How does a small protein grip a site made of exposed backbone, flexible methionines and scattered charges? Backbone needs hydrogen-bond partners to replace water, methionines need nonpolar cover, and charges are costly to bury alone. That is the problem posed by our target, ecotin from Campylobacter ureolyticus. Every structure and every shift in binding that follows is a computed prediction, unconfirmed by measurement.

Here is the target: MRFILGFLIMTSTIFGFDTSIFPKTENGEKQVILTLKSLENEDEYLVKVFFGKEMMLDCNAHSFMGLNLEKKILQGYGYEYFKLSGSDEIASTMMLCSEPKKLSFLSFDPNLIVRYNSNYPLVFYVPIDFSVKYEVFKKVESKILN

And here is our starting minibinder, 86 residues long: QRRIVILPGPPFGFKIFRLPPGEEMSEEEKRRRREEAEESGEFRYESEEEAEEALREALSDLPPEMVEKALEFLRRERRELLRALQ

Predicted starting complex, target first:
């Protein structure tokens, strides 16, 4: 007798938050919405956000030079949203590389760190060829020193 | 997109190559330019402050914030080079 272990794949889709109140995208821009799943004790978590794109890169160091992140407030609602702007010009080092280029994610770190909040999405406006990356951090220790 | 290629040198040297949009430097071109830089002896400086002033001048046509990012990149890569020599 064989038991077939079935597992339920649960997809979380959040409906009901009306993103139409946010501004329309401009040409060459897209809206990216980050909706976090609900967790117990959300106040123990932080979210750090990065922006970047996949590129074929060699062994050198690479860095975006002209990107800026603007924090904006949606007038009349008080919700925050973010806009990535500026140029995607890249600085690099000039080492001789023996290995071929590989597909890499080159990221810009604007030091955007926010509290974990599943009740409100994070809304980003980025150039069409950019992606949003996020990392979730949990508090592991809290001590009082005197 | 445009590329700014920085060749750091010890102790405070550097050379900058600004590439036209969409262009990249081949391995052979890198080898050639590195050899030329070593032969010329240009862009050697007596202090970190002097080198950074020269970088600001070389990039003075760019927005100030972009120039500052290029300086941060140079400082980081110089620190990595020094760490590798230990």

In the starting model, the binder's first strand pairs with the backbone of target Ile90 and Ser92. Its first helix lies against the target loop from Met94 to Cys97, and its third helix covers target Ala61, Ser63 and Met65. Each trial alters the best design so far, which we'll call the reference.

We begin with I4Q versus the reference, and predicted binding is a tie. On the binder's first strand, glutamine keeps isoleucine's backbone bonds to target Ile90 and Ser92, adding a hydrogen bond to Glu89 and contact with Met65. An exposed hydrogen bond may only repay the cost of displacing water. We keep isoleucine.

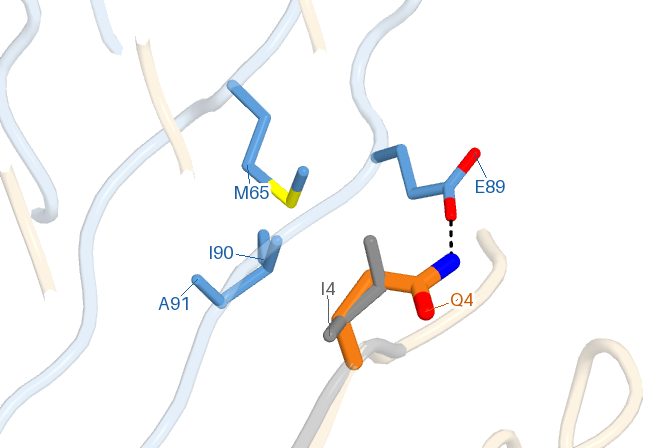
I4Q is shown with the old side chain gray, the new one orange, and target Met65, Glu89, Ile90 and Ala91 blue. Each close-up shows one of several predicted models, with close polar atoms joined by dashes; a bond that most other predictions lack is treated as absent in the text.

For E24Q/K30E, we'd expect weaker binding than the reference's. Binder Glu24, in a loop, loses its salt bridge to target Lys101. In the first helix, Lys30 pairs with target Asp58, whereas glutamate sets like charges together and lets go of target Leu96 and the Met95 backbone. Poorer charge matching is a plausible cause, though we can't divide the blame. Neither replacement stays.

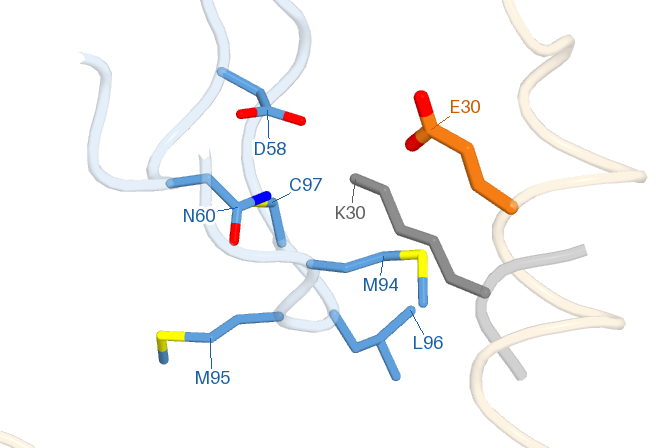
K30E is shown with target Asp58, Asn60 and Met94 through Cys97.

Modelling Q1M/K69R against the target places it above the reference. At the binder's tip, methionine keeps glutamine's contacts with target Asp88 and Ile90 and adds Met55. In the third helix, arginine rests on target Met65 as lysine does, but also reaches Phe108 and hydrogen-bonds to the Leu67 backbone. Its broad, flat end suits both jobs. Either replacement could be responsible, and both go forward.

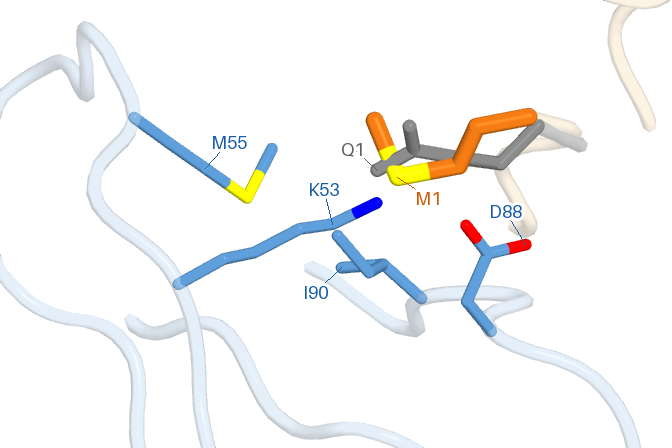
Q1M is shown with target Lys53, Met55, Asp88 and Ile90.

The R33K variant is predicted to associate as readily as the reference. Both side chains reach from the first helix to target Met94, so the swap seems to change little, although binder Met66 slips away from target Glu89. Arginine stays.

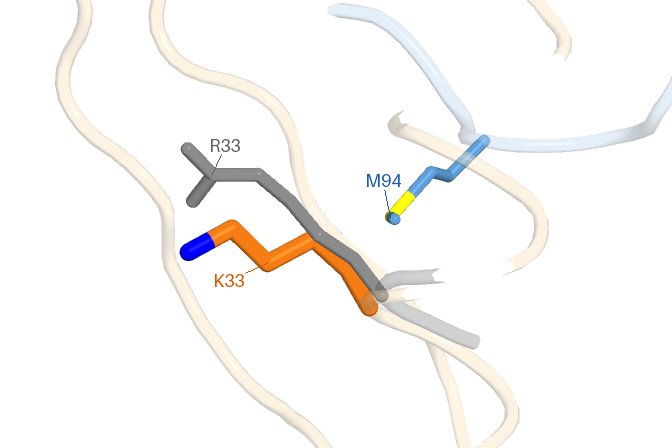
R33K is shown beside target Met94.

With F14V/E72R, the modelled complex is likely tighter than with the reference. Binder position 14 is on the second strand and 72 on the third helix, and neither holds a steady contact with the target before or after. The contacts don't explain this gain, but the pair joins the reference.

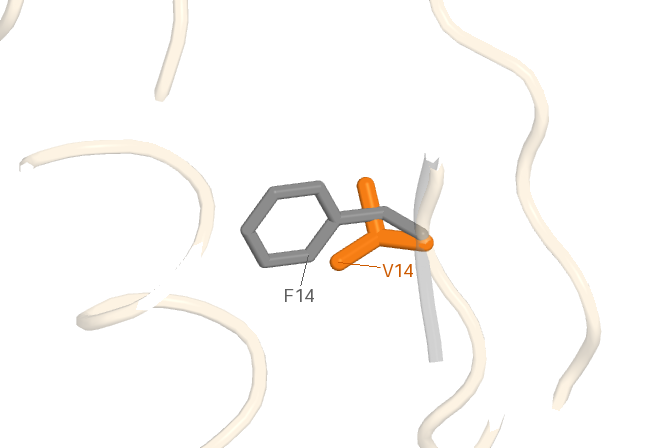
F14V is shown with no target residue near enough to draw.

Set R33M/R69V against the reference, and the predicted advantage goes heavily to the reference. The variant can't be placed reliably on the target. In the reference, binder Arg33 touches target Met94, while Arg69 lies against Phe108 and now hydrogen-bonds to Asn68 and the backbone of Met65 and Leu67, all on the target. Valine's short, nonpolar side chain can't supply those bonds, which may explain the loss, though R33M could contribute. We keep both arginines.

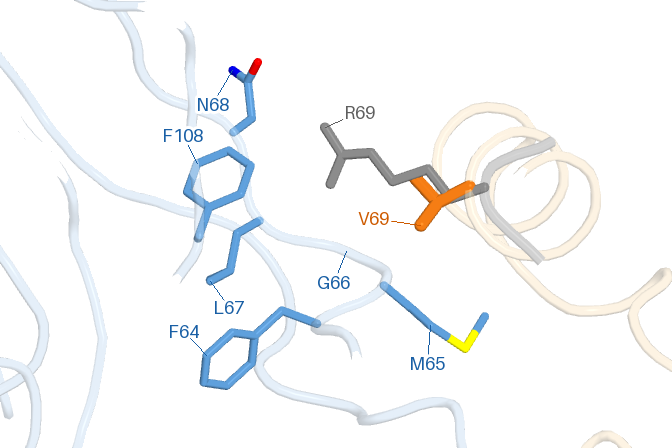
R69V is shown with target Phe64 through Asn68 and Phe108.

For F17Y, we'd expect binding on par with the reference's. Either ring, projecting from the binder's second strand, leans on target Met94, and the added hydroxyl finds no partner on the target. Phenylalanine stays.

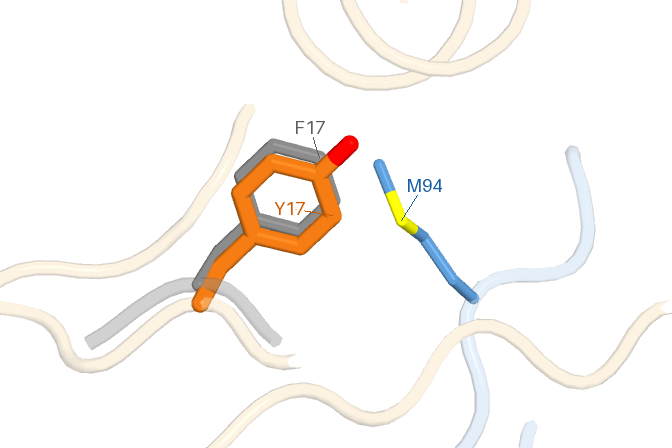
F17Y is shown beside target Met94.

The calculation for M1L/F17G puts it below the reference. Leucine at the binder's tip retains target Asp88 but loses Met55 and Ile90. Glycine removes the ring that covers target Met94, and may also loosen the second strand. Binder Lys30 loses its bond to the target's Met95 backbone as well. Thinner packing at either site could be the cause, and we drop both replacements.

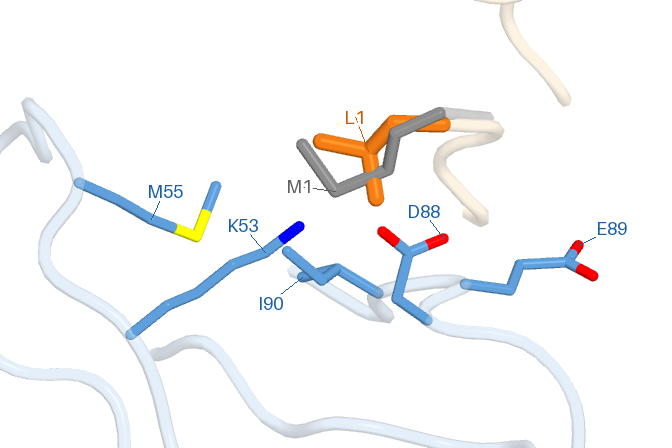
M1L is shown with target Lys53, Met55, Asp88, Glu89 and Ile90.

The F73S/R76P variant is predicted to associate far less readily than the reference, and no dependable bound structure emerges. Binder Phe73 ordinarily spreads across target Ala61 to Ser63 and Ala91 to Thr93, while Arg76 only grazes Ser63. Serine can't fill the ring's space, and proline may distort the third helix. Either could do the damage, so the reference stands.

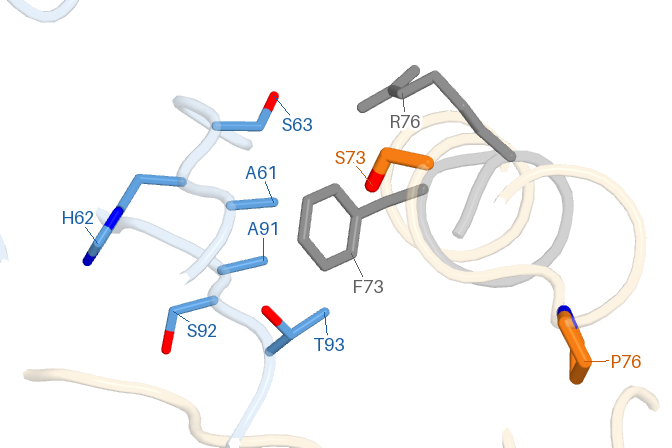
F73S/R76P is laid onto the earlier design's pose, beside target Ala61 through Ser63 and Ala91 through Thr93.

With A70L, the modelled complex is likely no tighter or looser than the reference's. Alanine in the third helix just brushes target Met65, and leucine settles against it. Binder Ile4 gains contact with target Ala91 and binder Ile6 a backbone bond to target Met94, while binder Met66 loses target Glu89. More contact need not mean a better design, and alanine stays.

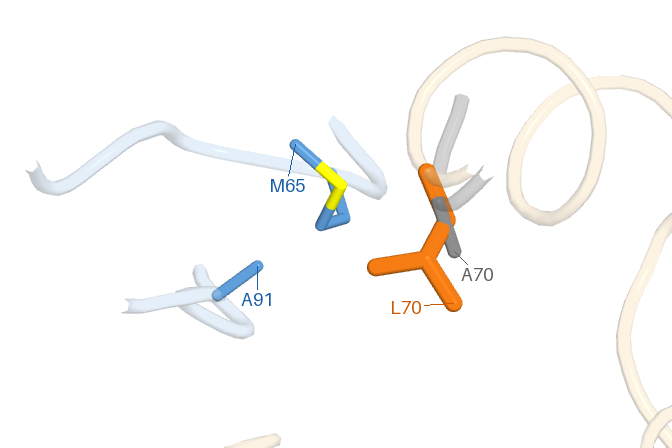
A70L is shown with target Met65 and Ala91.

E27W versus the reference gives a predicted tie. Tryptophan removes a negative charge in the first helix near target Asp58, and keeps the contact with Leu96 and a bond to the Cys97 backbone. However, binder Lys30 loses its bond to target Met95, so gains and losses may cancel. We keep glutamate.

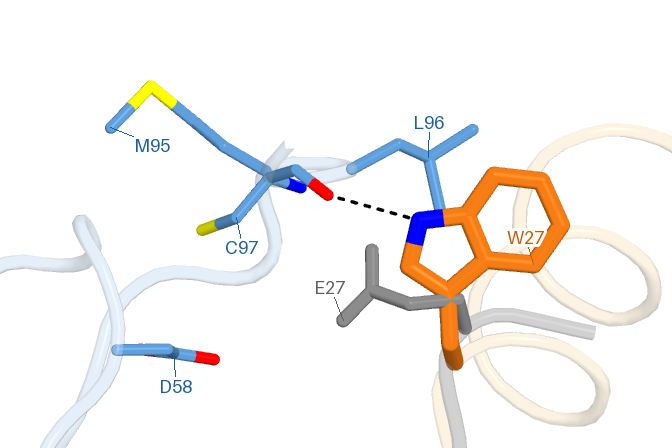
E27W is shown with target Asp58, Met95, Leu96 and Cys97.

For L7Q, we'd expect stronger binding than the reference's. Leucine on the first strand simply touches target Met94. Glutamine preserves that contact and hydrogen-bonds to the same residue's backbone, while binder Lys15 also comes to rest on Met94. The amide probably helps by satisfying exposed backbone without sacrificing packing. This becomes the reference.

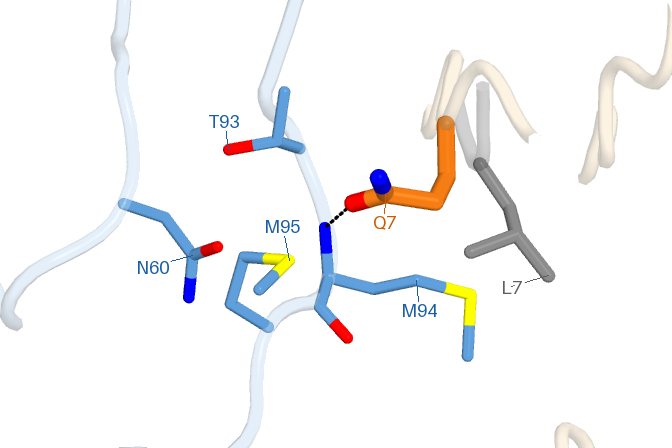
L7Q is shown with target Asn60, Thr93, Met94 and Met95.

Modelling M1Q/R33H places it level with the reference. Glutamine at the tip trades target Met55 for a hydrogen bond to Asp88, and histidine sits against target Met94, which Arg33 now only skims. Binder Arg2 gains a salt bridge to target Glu89, while the first helix loses some contact with target Met95 and Cys97. Binder Met1 thus looks replaceable, at least in this pairing, but the reference is unchanged.

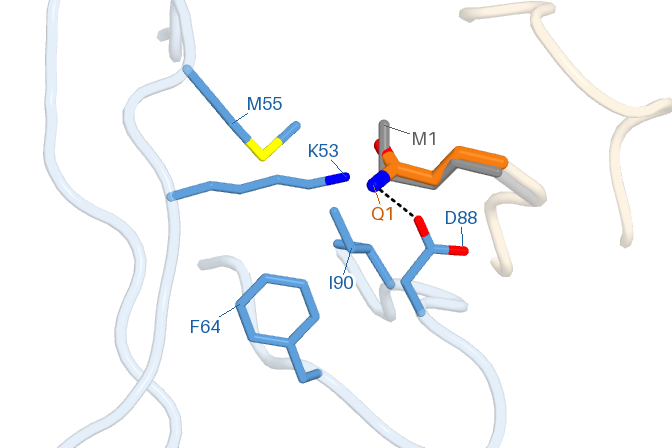
M1Q is shown with target Lys53, Met55, Phe64, Asp88 and Ile90.

The K30A/R33Y variant is predicted to associate less readily than the reference. Neither new side chain on the first helix holds on to the target. Arg33 has little contact to lose, but Lys30 gives up its salt bridge to target Asp58 and its grip on Met94 through Leu96. Binder Lys15 and Glu27 also lose contacts with that loop. This points toward the lysine without isolating it, and we discard the pair.

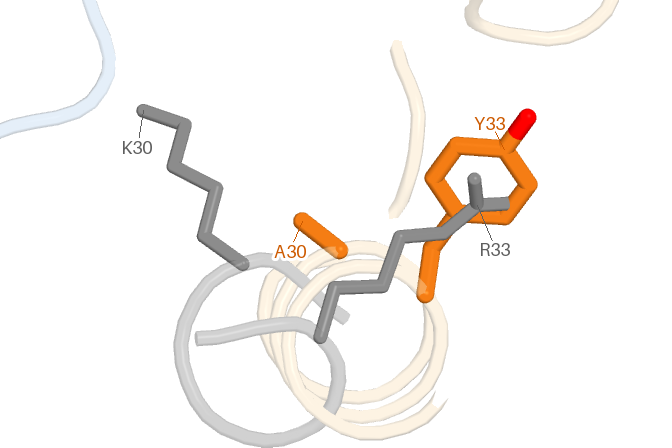
K30A/R33Y is shown with the old binder laid onto the new pose and no target residue near enough to draw.

With V5N/K30W, the modelled complex is likely far looser than with the reference. Asparagine still touches target Met94, as valine does, but tryptophan makes none of lysine's contacts. Binder Lys15 and Met25 come off target Met94, and binder Glu24 parts from target Lys101. The bulky ring may dislodge this side of the interface, or asparagine may weaken the first strand. Neither is kept.

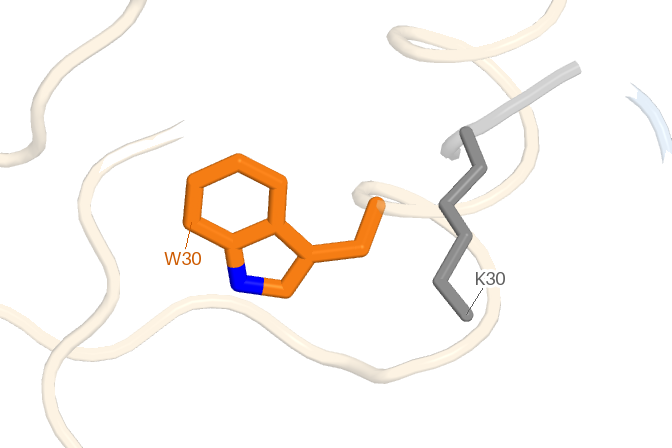
K30W is shown with the old binder laid onto the new pose and no target residue within drawing range.

Compare E65K with the reference, and predicted binding comes out even. Glutamate in the third helix scarcely reaches target Asn68, whereas lysine hydrogen-bonds to it. Water probably competes well for such a peripheral bond, and glutamate stays.

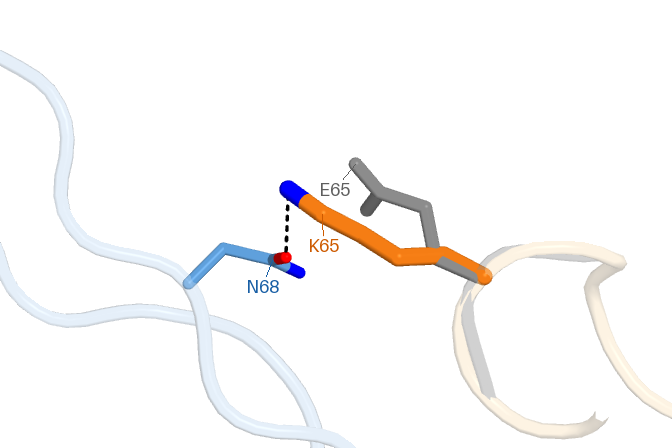
E65K is shown beside target Asn68.

For I4S/E24Y, we'd expect much weaker binding than the reference's, and the variant's placement is too uncertain to read contacts from. In the reference, binder Ile4 pairs with the backbone of target Ile90 and Ser92, and binder Glu24 with target Lys101. Tyrosine can't form that salt bridge, and serine may support the strand less well than isoleucine or the glutamine tolerated earlier. We take neither.

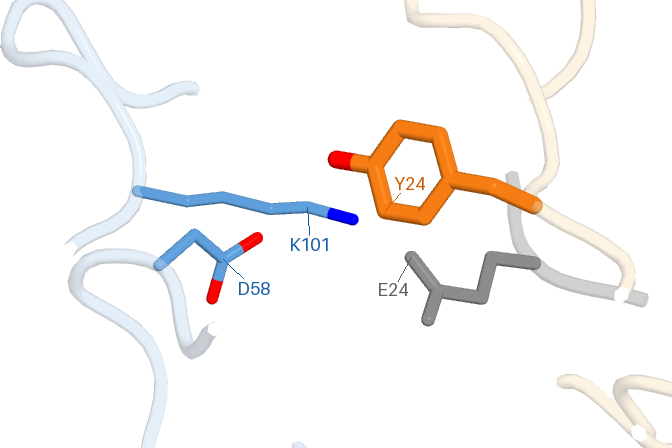
E24Y is laid onto the earlier design's pose, beside target Asp58 and Lys101.

The calculation for R34F/F73E puts it far below the reference, with no trustworthy bound arrangement. Binder Arg34, in the first helix, lies along target Met94 and Leu96 and donates a hydrogen bond to the Met94 backbone, which a phenyl ring can't do. At binder position 73, glutamate would put a charge where a ring covers target Ala61 and Ala91. Both are plausible costs, and neither replacement goes forward.

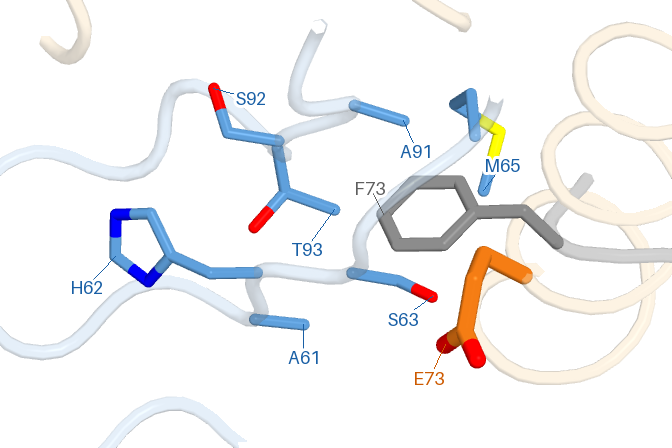
F73E is laid onto the earlier design's pose, beside target Ala61 through Ser63, Met65 and Ala91 through Thr93.

The best design overall therefore carries Q1M/L7Q/F14V/K69R/E72R. It is predicted to bind far better than the start, and its interface is modelled with confidence.

Here is its sequence: MRRIVIQPGPPFGVKIFRLPPGEEMSEEEKRRRREEAEESGEFRYESEEEAEEALREALSDLPPEMVERALRFLRRERRELLRALQ

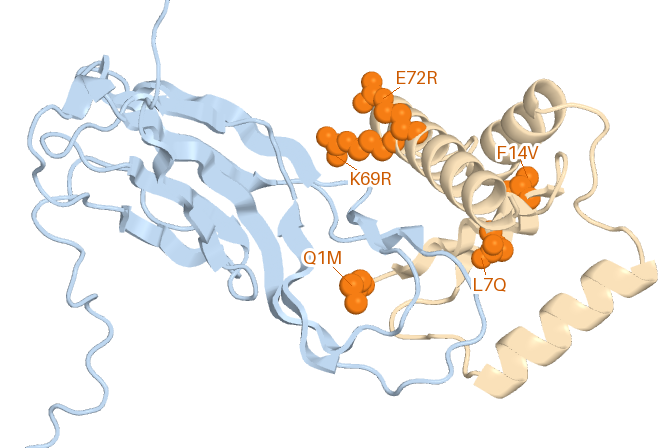
The whole final complex is shown with the target pale blue, the binder pale orange, and side chains that differ from the start as orange spheres.

So what does this target want? The predictions favor a binder strand whose positions 2, 4 and 6 pair with the backbone of target Ile90 and Ser92. They favor nonpolar cover for target Met94, from binder Val5 and an aromatic ring at 17, along with phenylalanine at 73 over the target's Ala61 and Ala91 patch. They also favor long side chains that both pack and hydrogen-bond to target backbone. Binder Gln7 is the one gain traced to a single replacement, and Arg69 and Arg34 fit the same theme. Charges are best matched, with binder Lys30 facing target Asp58 and binder Glu24 facing target Lys101.

The predictions discourage removing those charges, shrinking the side chains at binder positions 17, 69 or 73, making 73 acidic, and putting proline in the third helix or poor strand formers in the sheet. Each of those warnings comes from paired replacements, so individual blame remains an inference. Extra contacts at binder positions 4, 65 and 70 bring no predicted gain, while the gain from F14V/E72R reminds us that residues away from the contact surface can matter too.